# Editing a minibinder against arsenate reductase

The target is arsenate reductase from Gammaproteobacteria.

Target sequence: MTLYGIANCDTIKKTRQWLNDQQVPYAFHDYKKQGIDAKLATQMLQALPLDELINKRGTTWRKLPAQVQTEFSADTALALMLAQPSVIRRPVLSDGQHWIVGHDEARLSAFIARKS

Starting minibinder: DEEEEEDNIAVKIAIIVIRFYKYFKKAFKKGVNKERFIRALYEPLKNLKSREFVEELVKDIVKELGKFKTKEEFLEFVLKKVKKMLKKEKKKKQ

Every structure here is computed, and every statement about binding comes from a prediction of the interface rather than a measurement.

## The binder's helices 1 and 4

Problem: What does R19→L, in the binder's helix 1, do to the starting design?

Solution: Predicted affinity falls. R19 forms a salt bridge with target E71, which uncharged leucine cannot replace, and the model no longer places the binder with confidence. The charge pair probably helps anchor the helix. The starting sequence remains the working design.

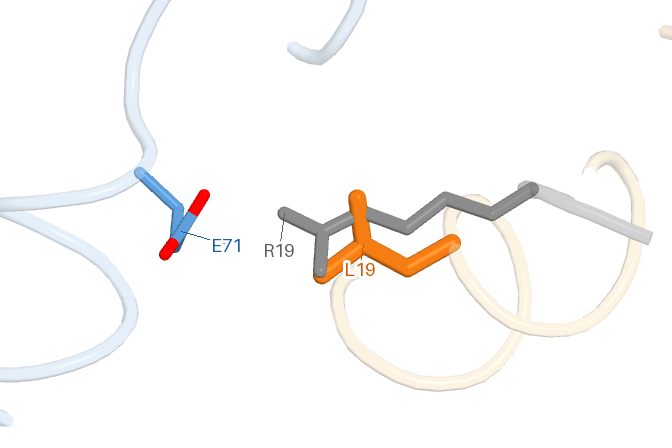
R19→L beside target E71, with the old side chain in gray, the new one in orange and target residues in blue. The close-ups each come from a single predicted structure, whose polar contacts are dashed; the text goes by what most predictions agree on, which may be fewer bonds.

Problem: How does the binder fare with A14→L in helix 1 and K90→R in helix 4?

Solution: It outperforms the start by a wide margin in silico, and both edits enter the working design. A14 has no lasting contact, while the longer leucine reaches target A79. Position 90 stays off the interface, and binder L75 loses touch with target L82. The new hydrophobic packing is the likelier cause, though neither edit is tested alone.

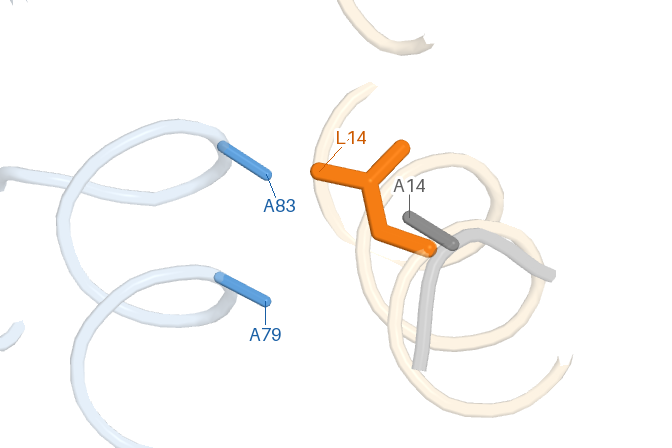
A14→L with target A79 and A83.

Problem: What follows from E76→A in helix 4?

Solution: This design underperforms in silico and is set aside. Binder E76 sits near the like charge of target D37, but it also packs against target D37 and A38 and hydrogen-bonds to the A38 backbone. Alanine gives all of this up, apparently losing more than it gains from removing the repulsion.

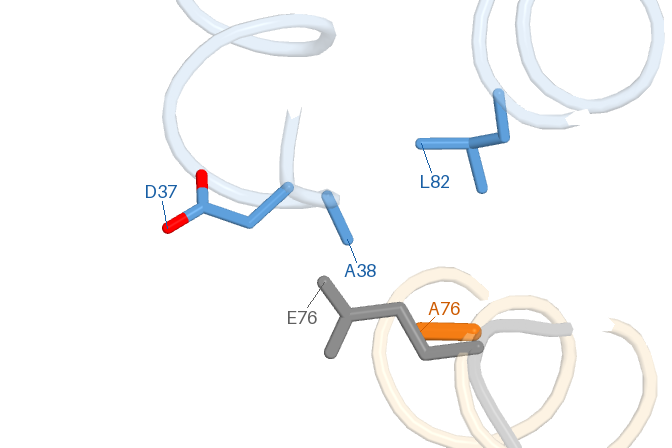
E76→A with target D37, A38 and L82.

## Helix 1 and its neighbors

Problem: What happens when helix 1 takes N8→M, V11→A and F28→K together?

Solution: Predicted affinity rises, and all three edits carry forward. N8 hydrogen-bonds to target Q84 and the backbone of target K63. Flexible, nonpolar methionine trades those bonds for packing along target K63, L64, P65 and Q84. Position 11 shrinks from resting on target V68, L80, A83 and Q84 to merely grazing that patch, and position 28 has no lasting contact either way. Methionine may suit this surface, but the credit belongs to the set.

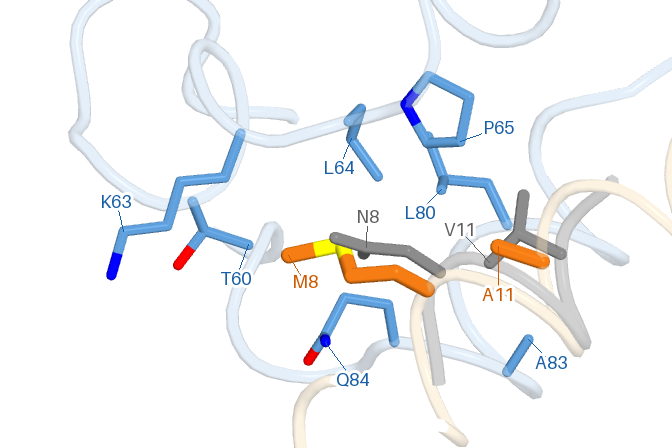
N8→M and V11→A among target K63, L64, P65, L80, A83 and Q84.

Problem: How does R19→L behave on this background, paired with K34→A in helix 2?

Solution: Predicted affinity falls sharply, so neither edit stays. The salt bridge to target E71 is gone, and again the binder's placement is uncertain. Binder K34 has no stable target contact to lose, which points to R19, although K34→A may add to the drop.

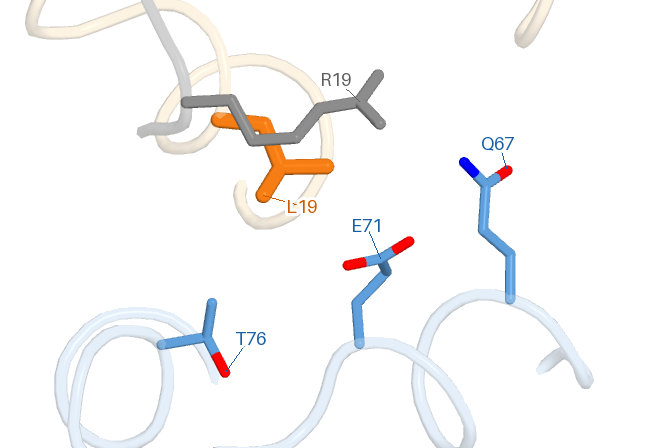
R19→L near target Q67, E71 and T76.

Problem: What comes of I18→M in helix 1 with L79→F in helix 4?

Solution: The pair badly underperforms in silico and is dropped. I18 only brushes target D75 and T76, and methionine makes no lasting contact. Phenylalanine lies on target L82 and A83, as leucine does. Binder L75 regains target L82, while binder E72 loses target L78. The rigid ring may nudge helix 4, but these modest changes do not explain so large a fall.

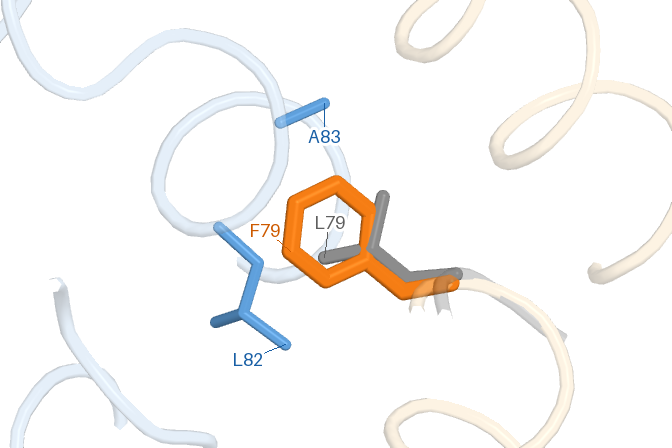
L79→F against target L82 and A83.

Problem: How does helix 1 respond to K12→M and L14→F?

Solution: Predicted affinity drops steeply, leaving the working design as it is. K12 packs on target P65, Q67 and V68, and methionine holds none of them. Phenylalanine spreads beyond target A79 to V68, E71, T76 and L80, and the binder shifts. Binder D7, A10 and A11 pick up contacts, but E4 loses its salt bridge to target K63, and M8 leaves target K63 and L64. The bulky ring may be prying the helix out of position.

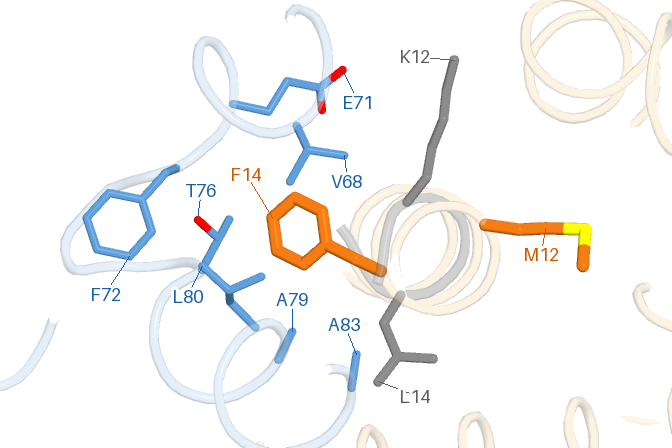
L14→F and K12→M with target V68, E71, T76, A79 and L80.

## Helix 4 and the early turns of helix 1

Problem: What is the effect of E76→D, a shorter acid in helix 4?

Solution: It underperforms the working design in silico and is not kept. Aspartate retains the hydrogen bond to the target A38 backbone and packs on target D37 and A38. Elsewhere, binder M8 loses target Q84 and binder L75 loses target A79. Perhaps making the same bond with a shorter side chain pulls the binder slightly askew.

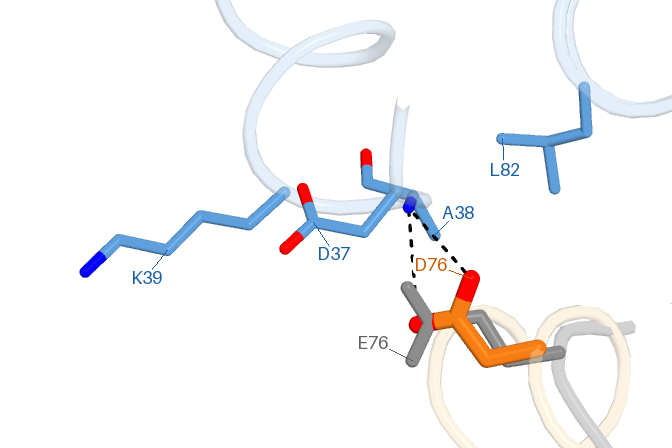
E76→D with target D37, A38, K39 and L82.

Problem: What if helix 4 swaps two leucines through L75→T and L79→H?

Solution: The result outperforms in silico and becomes the working design. Threonine keeps the packing on target L78 and A79. Histidine still rests on target L82 and A83 and adds a hydrogen bond to the L82 backbone, which leucine's side chain cannot make. Binder I18 settles onto target T76, while binder E72 leaves target A38. This patch seems to welcome polar residues that can still pack.

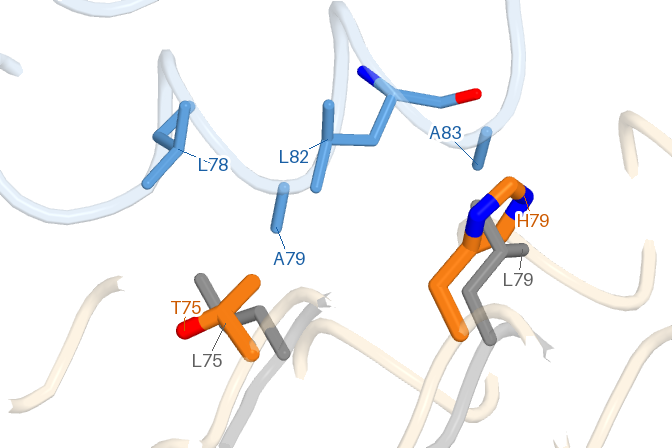
L75→T and L79→H over target L78, A79, L82 and A83.

Problem: Where do D7→I in helix 1 and K71→F in helix 4 take the design?

Solution: Predicted affinity falls a long way, and both edits are discarded. Binder D7 only skims target A83 and Q84, and binder K71 skims target D75. Isoleucine now packs on target Q84 and phenylalanine on target L78. Binder R19 adds packing against target E71, but binder M8 loses target Q84. Isoleucine may displace M8, though the contacts leave the size of the loss unexplained.

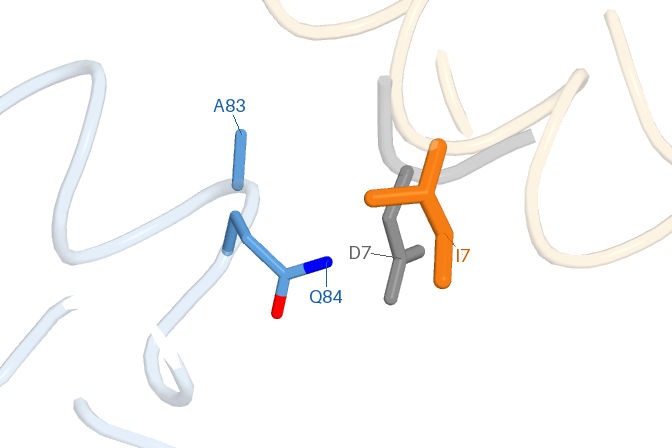
D7→I beside target A83 and Q84.

Problem: What does K12→Q in helix 1 do on its own?

Solution: Predicted affinity goes up, and Q12 joins the working design. Glutamine preserves lysine's packing on target P65 and V68 and adds a hydrogen bond to target Q67, which binder I15 now touches too. An amide can both donate and accept hydrogen bonds, making it a plausible match for another glutamine. The methionine tried earlier offers no such polar group.

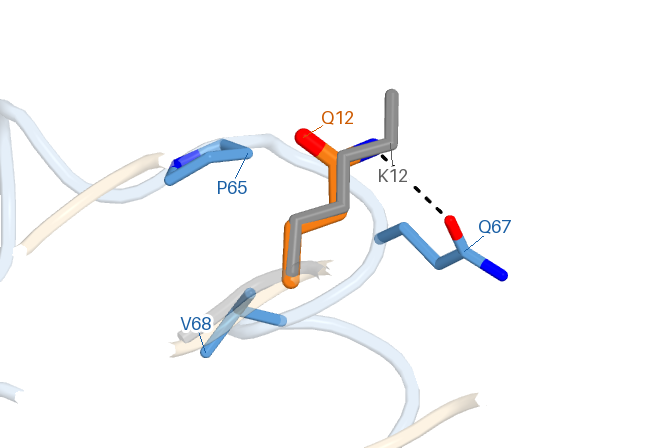
K12→Q with target P65, Q67 and V68.

## Helix 2 and the middle of helix 1

Problem: How does P44→R in helix 2 compare?

Solution: Predicted affinity holds about level, and the working design keeps its proline. Neither residue makes a lasting target contact, which probably explains why such different chemistry matters so little.

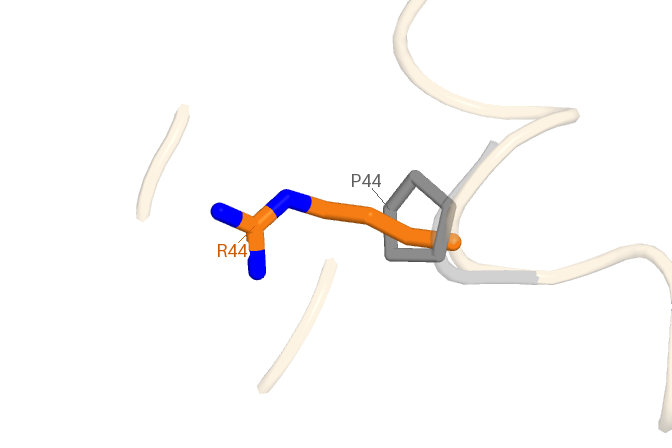
P44→R, with no target residue close enough to draw.

Problem: What results from I15→V in helix 1 plus T75→L in helix 4?

Solution: The combination underperforms in silico and goes no further. I15 spans target Q67, V68, E71 and T76, whereas valine touches target V68, T76 and L80. Leucine at 75 keeps threonine's partners. Binder E4 gains polar contacts with target K32 and Q84, but binder Q12 and I16 lose their links to target Q67, and H79 stops packing on target L82. Either edit could be responsible.

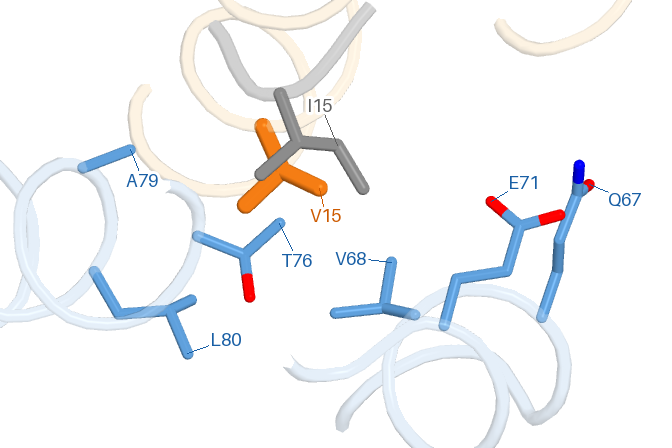
I15→V among target Q67, V68, E71, T76 and L80.

Problem: And if I15→V comes with I18→V, also in helix 1?

Solution: Predicted affinity declines, so both isoleucines stay. V15 retains only target T76, and position 18 moves from target T76 to A79. Binder K71 gains a hydrogen bond to the target D75 backbone. Valine is one carbon smaller, and the lost reach at 15 is a plausible cause.

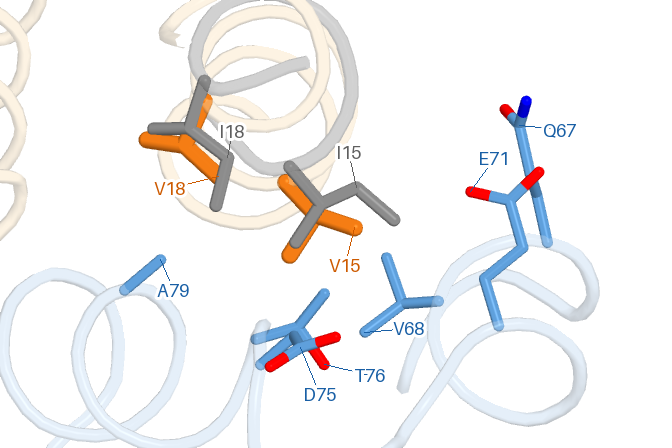
I15→V and I18→V with target Q67, V68, E71, T76 and A79.

## Along helix 4 and back to helix 1

Problem: How does an aromatic edit, E76→Y, fare in helix 4?

Solution: Tyrosine underperforms in silico, and glutamate stays. The ring packs on target D37, A38 and L82 but lacks the hydrogen bond to the A38 backbone. Together with alanine and aspartate, this suggests that the site favors both that bond and glutamate's length.

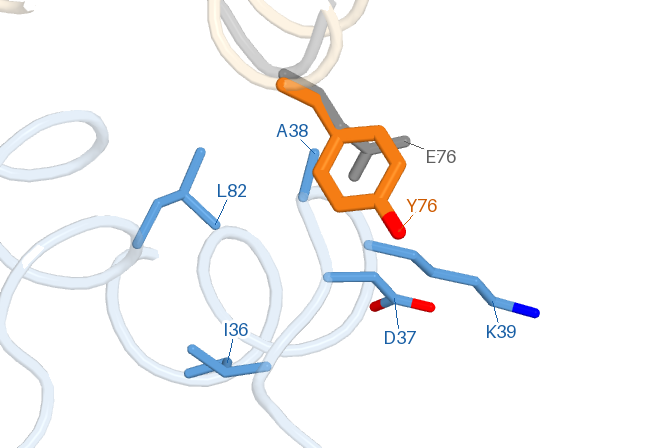
E76→Y with target D37, A38 and L82.

Problem: What happens with E4→H in helix 1 and E76→M in helix 4?

Solution: Predicted affinity falls heavily, and neither edit is retained. Histidine touches target T60 but gives up the salt bridge to target K63. Methionine packs on target D37 and A38 without the backbone bond. Binder M8 also loses target Q84, and binder I15 loses target Q67. Removing polar anchors from both helices probably compounds the cost.

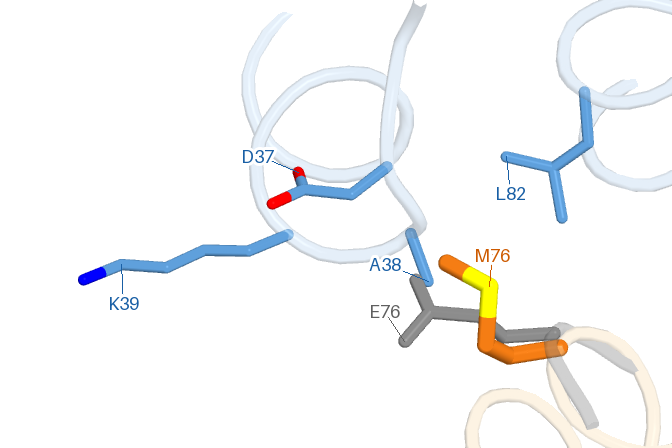
E76→M with target D37, A38, K39 and L82.

Problem: What does T75→L do alone in helix 4?

Solution: The design underperforms in silico, so threonine remains. Both residues pack on target L78 and A79, but with leucine, binder E72 gains target A38 and binder I15 loses target T76. The smaller threonine may let both helices sit better. This edit could also account for the fall seen when it accompanies I15→V.

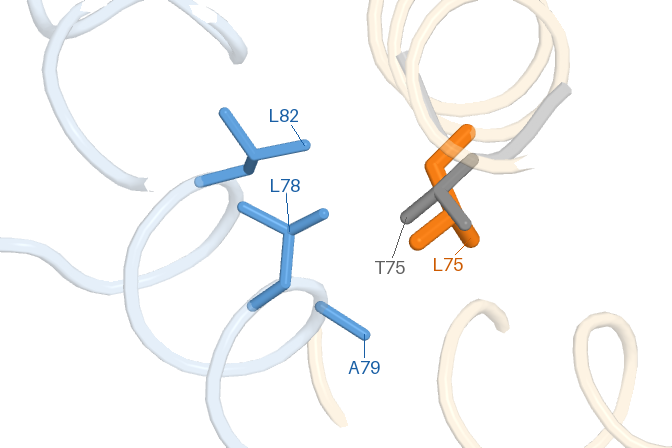
T75→L over target L78, A79 and L82.

Problem: How do D7→R and I18→V play out in helix 1?

Solution: Predicted affinity is essentially unchanged, and the edits are not adopted. Arginine packs on target Q84, which aspartate only brushes, but it nears the like charge of target K32. Valine leaves target T76 and just grazes target A79, while binder E4 gains a hydrogen bond to target Q84. These effects may cancel, or each may be small.

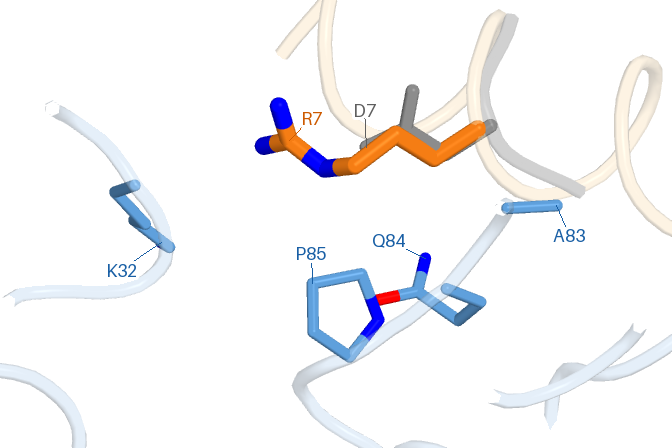
D7→R with target K32, A83, Q84 and P85.

## The whole interface

The best design is the one reached with K12→Q, which also carries N8→M, V11→A, A14→L, F28→K, L75→T, L79→H and K90→R. It far outperforms the start in silico, and its interface is predicted with confidence.

Final minibinder: DEEEEEDMIAAQILIIVIRFYKYFKKAKKKGVNKERFIRALYEPLKNLKSREFVEELVKDIVKELGKFKTKEEFTEFVHKKVKKMLKKERKKKQ

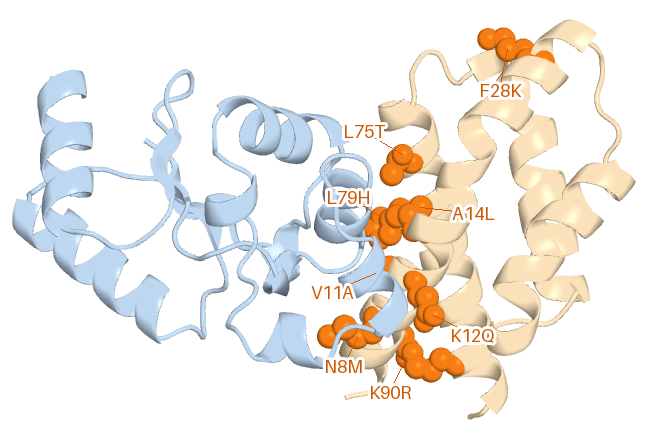
The final complex, with the target in pale blue, the binder in pale orange and side chains that differ from the start as orange spheres.

On binder helix 1, the predictions favor nonpolar packing between charged anchors: an acid at 4 facing target K63 and arginine at 19 facing target E71. Between them, M8 lies along target K63 to P65, L14 reaches target A79, and I15 covers target V68 and T76, though these positions are only edited in combinations. Position 12 favors glutamine, which packs while hydrogen-bonding to target Q67.

On binder helix 4, the predictions favor polar side chains that also pack: a small threonine at 75 over target L78 and A79, glutamate at 76 bonding to the target A38 backbone and, less certainly, histidine at 79 bonding to the target L82 backbone.

The predictions argue against removing the salt bridges or replacing E76, and probably against shortening I15. Designs with phenylalanine at binder position 14, 71 or 79 all fall far in predicted affinity, each alongside another edit, so extra hydrophobic bulk deserves caution on this surface.